# Reading the interface between a minibinder and a DUF1579 protein

The binder covers a surface made mostly of loops, where small nonpolar residues lie near several positively charged arginines. The target is a DUF1579 domain-containing protein from Verrucomicrobiota, and the binder is a 65-residue design with two helices.

Target sequence: MYRVILFWAALLSVAATAEAANGNPQLARMAGTWRMDPAASVDLAAWQTMDLTIAVDGGKVTLTRHLAAGRRSYDEVTALDLAKDVNVVPLPWWSANRHLGAYSGGDHTKKVRVQLLEGGRILRTTADFVLDTQQGPHPVNVITDYRLSASGTQLTVIELRSTRNQPLVYVFKRPGDKSIGTAVDGENAE

Starting binder: QKWSLEEVQEPMNFLKQMLKEDLAEKASLEKNGGTKKQMKEVLSDIKFARKKLKFLRKKEKKALQ

In silico complex, binder last:
Amino acid sequence: MYRVILFWAALLSVAATAEAANGNPQLARMAGTWRMDPAASVDLAAWQTMDLTIAVDGGKVTLTRHLAAGRRSYDEVTALDLAKDVNVVPLPWWSANRHLGAYSGGDHTKKVRVQLLEGGRILRTTADFVLDTQQGPHPVNVITDYRLSASGTQLTVIELRSTRNQPLVYVFKRPGDKSIGTAVDGENAE
Amino acid sequence: QKWSLEEVQEPMNFLKQMLKEDLAEKASLEKNGGTKKQMKEVLSDIKFARKKLKFLRKKEKKALQ
């Protein structure tokens, strides 16, 4: 009887300690490497694969998109501080551009605002930047929500680009998740 | 999904350039005696580009209607 009470108190102490050590526990659950599931995702991009690495360190979040099309690859890094109103992030080349990897214009940066929504289960970024085009500088706005599933096994990324009429949806799972489909030629060829 | 012509043609143009480069590489490997690994990689990239272009051409046709 007495030992059962002590066991409950120890479990509560461990839970509280883990929560404090991780800061925002929902955001911390997003950390690590995610692999896009092409069968569950909606995109017309030329890239074949996308992995997303999320690093969380207190109030600092680094998002790295690892893009590949065969032997061609590109890493896009967005380092954010949640305490800042605006993060100025280098953007020498935008891999998600409708003009297919156009160089950024202006000062070659993007200005990124970051929010935690739903207690940290949603990370929202709002990015503003300029692309160099043959018709001159073109402003671009991108709103991206990174939403963690309740189980923590899926990360859904919804991207609203001012350059497109429709949202883009990327469904990510942990590397090695057997539910990740191969590139689905028939469904994507729909 | 309702994609505009521009939205479809942009990734198509990228893939057409990729395919052009990969076909030139394939021809070079055939002429100059590339390794089995090199040939396998370039053929895989060609297959990917052709498959994705076939998908996008269907979307392009719908956007032109």
């Amino acid at each position: 009887m007495y030992r059962v009470i002590l066991f409950w108190a120890a479990l509560l102490s461990v839970a509280a300690t883990a929560e404090a050590a991780n800061g925002n526990p929902q955001l911390a659950r997003m950390a690590g490497t995610w692999r896009m599931d092409p069968a569950a995702s909606v995109d017309l991009a030329a890239w074949q694969t996308m992995d997303l690495t999320i690093a969380v360190d207190g109030g600092k979040v680094t998002l790295t998109r690892h893009l590949a099309a065969g032997r061609r690859s590109y890493d896009e890094v967005t380092a954010l501080d949640l305490a800042k109103d605006v993060n100025v992030v280098p953007l020498p080349w935008w891999s998600a551009n409708r003009h297919l990897g156009a160089y950024s214009g202006g000062d070659h940066t993007k200005k990124v605002r970051v929010q935690l929504l739903e207690g940290g289960r949603i990370l929202r970024t709002t990015a503003d930047f300029v692309l160099d085009t043959q018709q001159g500088p073109h402003p671009v706005n991108v709103i991206t929500d990174y939403r963690l599933s309740a189980s923590g096994t899926q990360l859904t990324v919804i991207e609203l680009r001012s350059t497109r009429n429709q949202p883009l949806v990327y469904v990510f799972k942990r590397p090695g998740d057997k539910s990740i489909g191969t590139a689905v030629d028939g469904e994507n060829a729909e | 999904q309702k994609w505009s012509l521009e939205e479809v043609q942009e990734p198509m143009n990228f893939l057409k350039q990729m395919l052009k480069e990969d076909l030139a590489e394939k021809a070079s490997l055939e002429k100059n005696g590339g390794t089995k690994k090199q040939m396998k990689e370039v053929l895989s990239d060609i297959k990917f580009a052709r498959k994705k272009l076939k998908f996008l051409r269907k979307k392009e046709k719908k956007a032109l209607q």

All structures here are predicted, and each effect on binding is a computed judgment of the modelled interface, not a measurement. Each variant makes one change to the current lead, the best design so far.

## Variant 1: D22M

What happens when methionine replaces Asp22 in the binder's first helix?

Result: D22M is disfavored by the calculation. Asp22 forms salt bridges with target Arg71 and Arg72, which neutral methionine cannot do. The variant has no reliable predicted placement, suggesting that these charge pairs help position the binder.

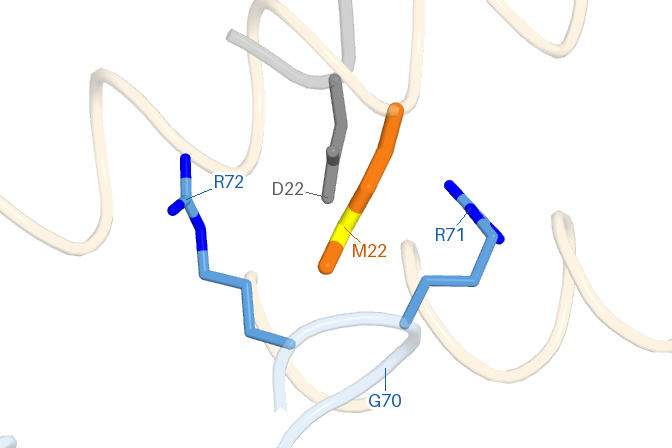
D22M near target Arg71 and Arg72, with the old side chain gray, the new one orange and target residues blue. Each close-up shows one of several predicted models, with close polar atoms joined by dashes; only those that persist from model to model count as bonds in the text.

## Variant 2: E41W

How does tryptophan fare in place of Glu41, in the second helix?

Result: It comes out behind in the prediction. Glu41 rests against target Arg71, whereas the variant cannot be positioned with confidence. The large ring may be hard to accommodate here.

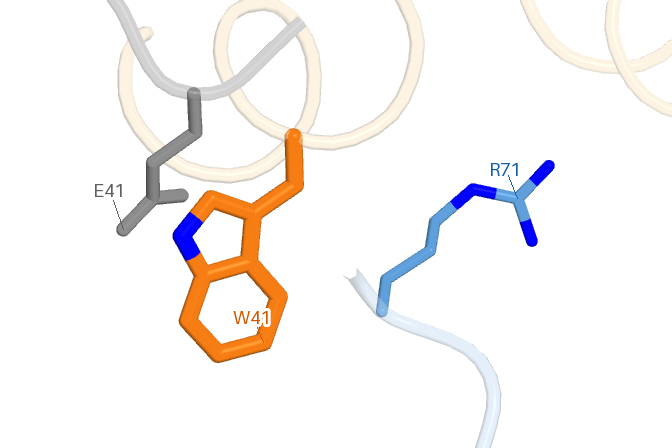
E41W beside target Arg71.

## Variant 3: E10Q

What follows from neutralizing Glu10 in the first helix?

Result: The calculation finds little difference. Glu10 lies against target Arg98 and His99 and hydrogen-bonds to the His99 backbone. Gln10 only grazes target Leu100, and the binder shifts, so those original contacts appear dispensable. The lead keeps Glu10.

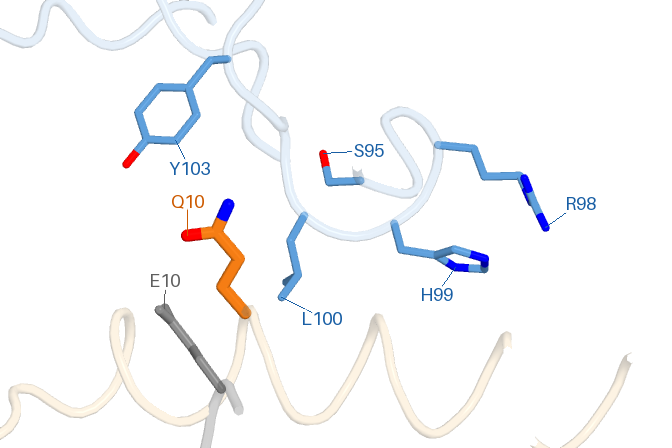
E10Q with target Arg98, His99 and Leu100.

## Variant 4: D22P

What does proline do at binder position 22?

Result: D22P is computed to be unfavorable, and the binder's placement becomes uncertain. Like methionine, proline cannot form the salt bridges to target Arg71 and Arg72, a plausible shared cause. It may also distort the helix.

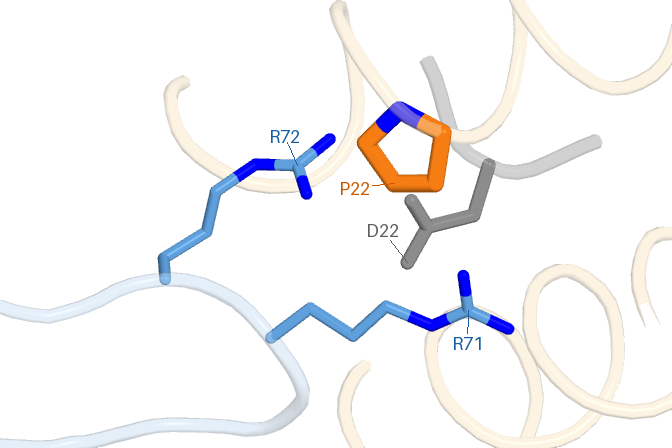
D22P near target Arg71 and Arg72.

## Variant 5: D45N

How does asparagine compare with Asp45 in the second helix?

Result: The prediction puts D45N behind. Asp45 lies against target Arg71 and forms a salt bridge with it, while the variant yields no dependable model of the complex. Asparagine is nearly the same size, so the missing charge is the likely cause.

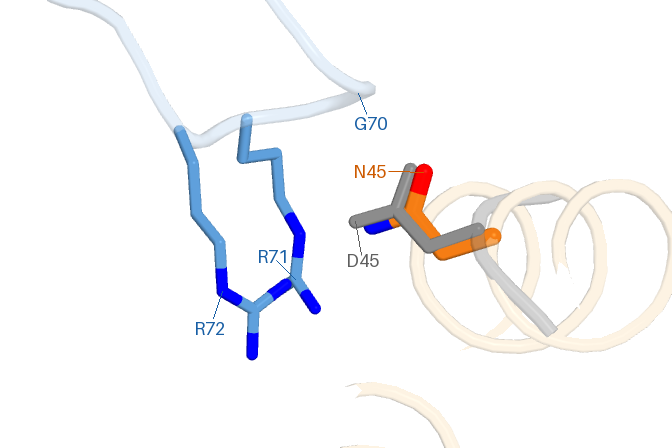
D45N laid onto the earlier design's pose, near target Arg71 and Arg72.

## Variant 6: V42I

What is the effect of adding one carbon to Val42 in the second helix?

Result: The calculation disfavors V42I. Val42 only brushes target Arg71, yet with isoleucine the binder's position is unresolved. The contacts do not explain this.

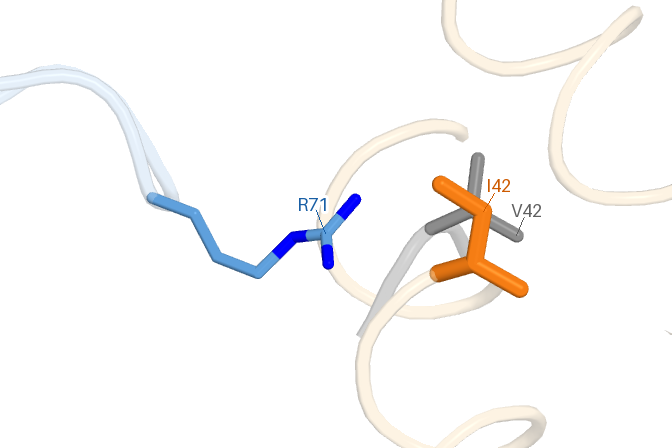
V42I beside target Arg71.

## Variant 7: P11F

How does the design respond to phenylalanine in place of Pro11, in the first helix?

Result: P11F comes out behind in the prediction. Pro11 sits against target Ala45 and Ala46, and the variant has no trustworthy placement. A large ring may not fit where compact proline meets this loop.

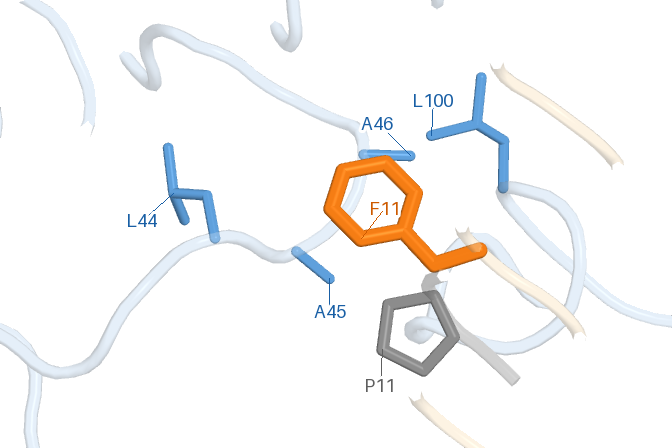
P11F with target Leu44, Ala45 and Ala46.

## Variant 8: W3M

What happens when methionine replaces Trp3 in the binder's N-terminal loop?

Result: The change is computed to be roughly neutral. Trp3 contacts target Leu44 and Leu168, whereas Met3 only skims target Arg164. Binder Met18 also loses contact with target Ala69. The contacts do not explain why these losses cost so little, and Trp3 stays.

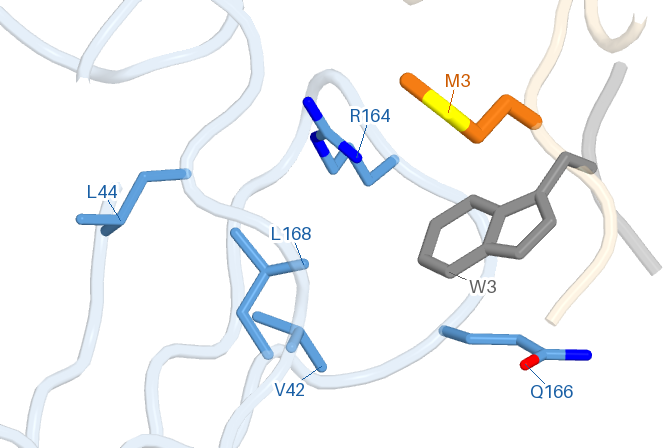
W3M with target Leu44, Arg164 and Leu168.

## Variant 9: M18R

How does arginine fare in place of Met18, in the first helix?

Result: M18R is disfavored by the calculation. Met18 nestles against target Ala69 and Arg72, but the variant cannot be reliably placed. A positive charge probably suits neither the nonpolar alanine nor the like-charged arginine.

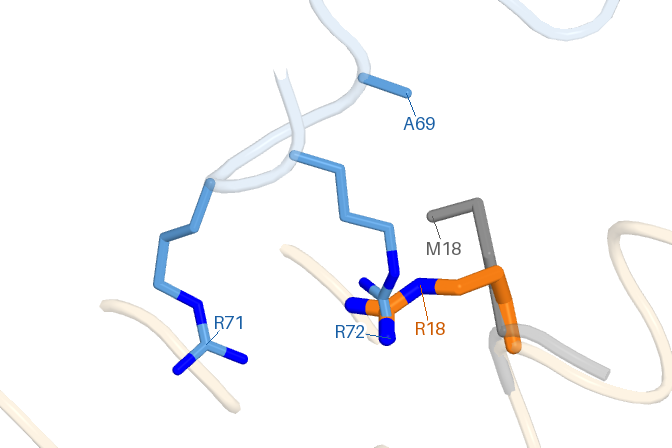
M18R laid onto the earlier design's pose, near target Ala69, Arg71 and Arg72.

## Variant 10: F48Y

What does adding a hydroxyl to Phe48 in the second helix do?

Result: F48Y is favored by the calculation and becomes the current lead. Phe48 lies against target Gln48 and Ala69. Tyr48 keeps the Gln48 contact and hydrogen-bonds to the backbone of target Ala46, which plausibly fixes the ring in place. Binder Trp3 also gains contact with target Asp43.

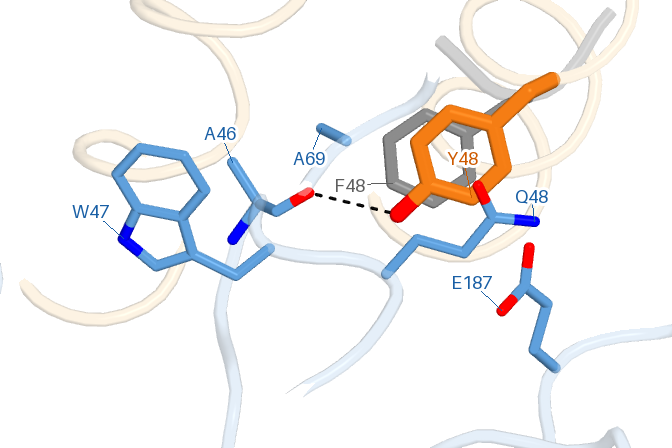
F48Y with target Ala46, Gln48 and Ala69.

## Variant 11: Q1R

What follows when arginine replaces the binder's N-terminal Gln1?

Result: Q1R comes out ahead in the prediction and joins F48Y in the current lead. Gln1 contacts target Val42 and Gln166 and hydrogen-bonds to the latter. Arg1 retains these interactions and adds hydrogen bonds to the backbone of target Gln166 and Pro167, which may secure the end of the chain.

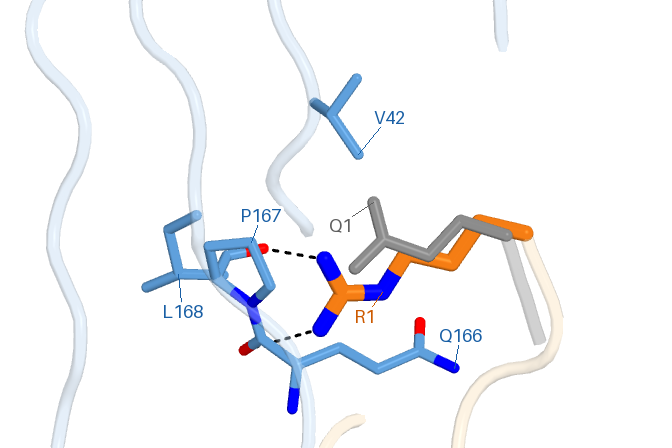
Q1R with target Val42, Gln166 and Pro167.

## Variant 12: M18W

How does tryptophan compare with methionine at binder position 18?

Result: M18W is computed to be strongly favorable and is carried forward. In the lead it replaces, Met18 touches target Arg72 and shares a backbone hydrogen bond with it. Trp18 keeps both and also reaches target Ala46, Trp47 and Ala69, so its broad, uncharged ring seems to fill the site better. Elsewhere, binder Val8 gains contact with target Leu44, and binder Val42 with target Arg71.

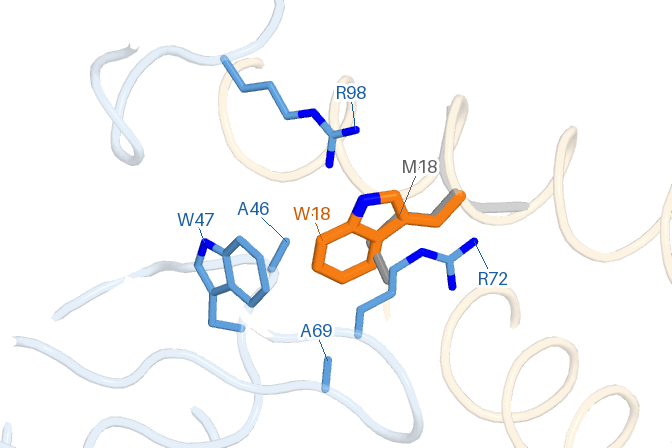
M18W with target Ala46, Trp47, Ala69 and Arg72.

## Variant 13: W18V

What happens when valine takes the place of the binder's Trp18?

Result: W18V falls far behind in the prediction. Valine still touches target Arg72 but loses the backbone hydrogen bond and the contacts with Ala46, Trp47 and Ala69. Binder Pro11 also loses contact with target Ala45. Being nonpolar is apparently not enough here without size.

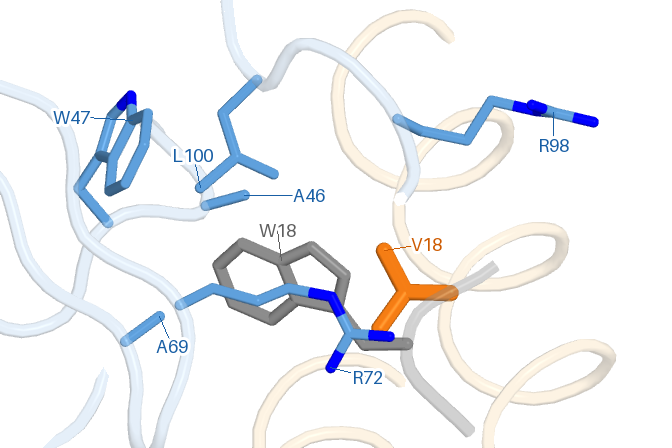
W18V with target Ala46, Trp47, Ala69 and Arg72.

## Variant 14: F55Y

What does adding a hydroxyl to Phe55 in the second helix do?

Result: The prediction is essentially unchanged. Both rings rest on target Glu187, and the hydroxyl finds no new partner, which may explain the tie. The current lead keeps Phe55.

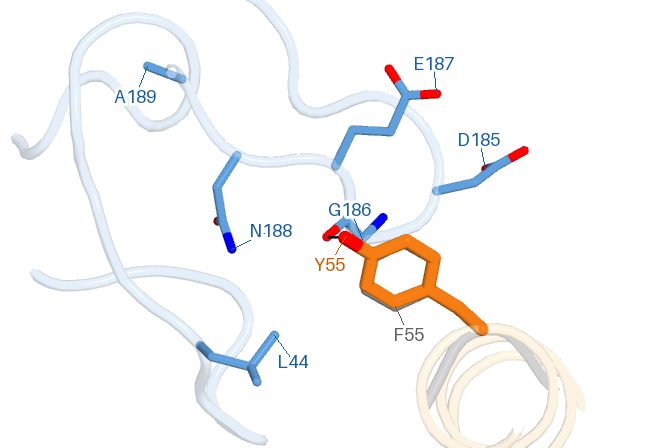
F55Y near target Asp185, Glu187 and Asn188.

## Variant 15: Y48H

How does histidine compare with the binder's Tyr48?

Result: The calculation disfavors Y48H. In the current lead, Tyr48 contacts target Gln48 and Ala69 and hydrogen-bonds to the Ala46 backbone. His48 touches and hydrogen-bonds to Gln48 but loses the other two partners. Like phenylalanine, it lacks the Ala46 bond, suggesting that tyrosine's reach matters.

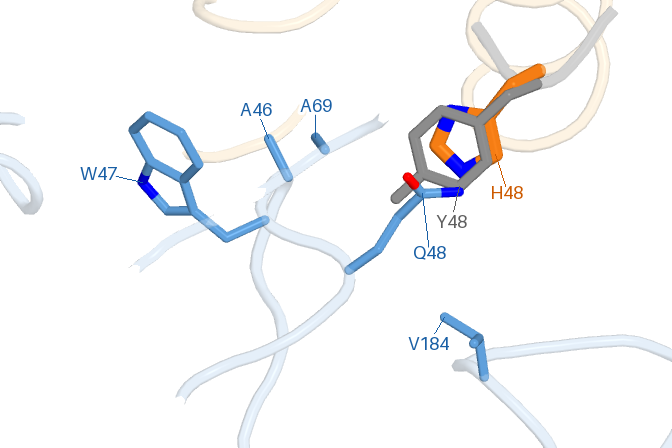
Y48H with target Ala46, Gln48 and Ala69.

## Variant 16: E10P

What is the effect of proline at binder position 10?

Result: E10P is computed to be unfavorable. Glu10 now forms a salt bridge with target Arg164, while Pro10 simply leans on target Arg98. Since neutral glutamine is tolerated in the starting design, charge may not be the whole explanation, and a proline directly before Pro11 could strain the helix.

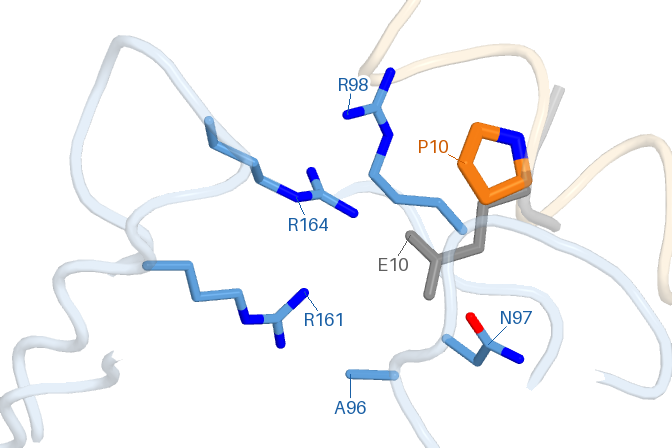
E10P with target Arg98 and Arg164.

## Variant 17: E41G

What happens when glycine replaces the binder's Glu41?

Result: E41G comes out about level and is not carried forward. Glu41 rests against target Arg71, Gly41 scarcely reaches it, and binder Val42 loses its Arg71 contact too. Together with E41W, this suggests that position 41 can spare its side chain more easily than accept a bulky one.

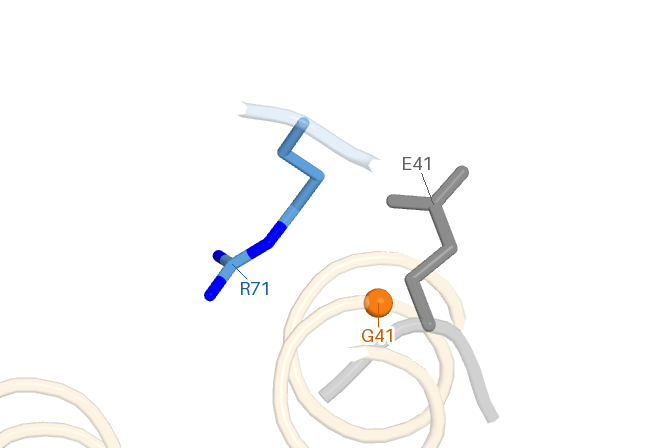
E41G beside target Arg71.

## The resulting design

The best design overall is Q1R/M18W/F48Y. It comes out far ahead of the starting binder in the prediction, and its interface is modelled with confidence.

Final binder: RKWSLEEVQEPMNFLKQWLKEDLAEKASLEKNGGTKKQMKEVLSDIKYARKKLKFLRKKEKKALQ

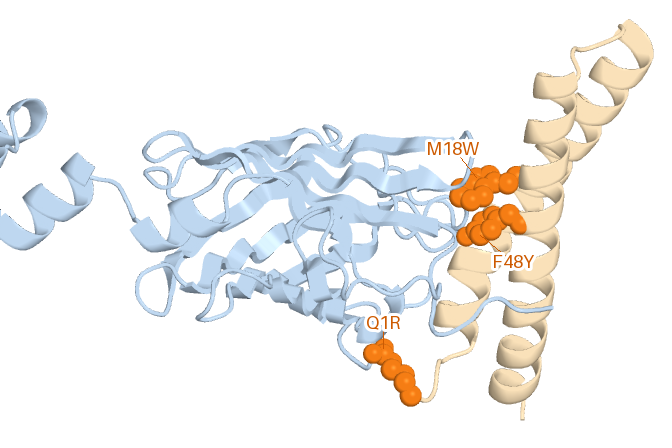
The whole final complex, with the target pale blue, the binder pale orange and side chains that differ from the start shown as orange spheres.

## What this target wants from a binder

The predictions favor a large, uncharged aromatic side chain at binder position 18, where tryptophan spans target Ala46, Trp47, Ala69 and Arg72. They also favor two residues that hydrogen-bond to the target's backbone: tyrosine at 48, reaching Ala46, and arginine at 1, reaching Gln166 and Pro167.

Negative charge is preferred at binder positions 22 and 45, facing target Arg71 and, for position 22, Arg72 as well. Binder Glu21 and Glu25 pair with the same arginines, and Phe14 covers target Ala46, Trp93 and neighboring loop residues, though these three positions are untested.

The calculations argue against neutralizing binder Asp22 or Asp45, adding bulk at 11, 41 or 42, and placing proline at 10 or 22. Arginine or valine at 18 and histidine at 48 are also disfavored. W3M, E10Q, E41G and F55Y make little predicted difference, so a modelled contact is not always one the design depends on.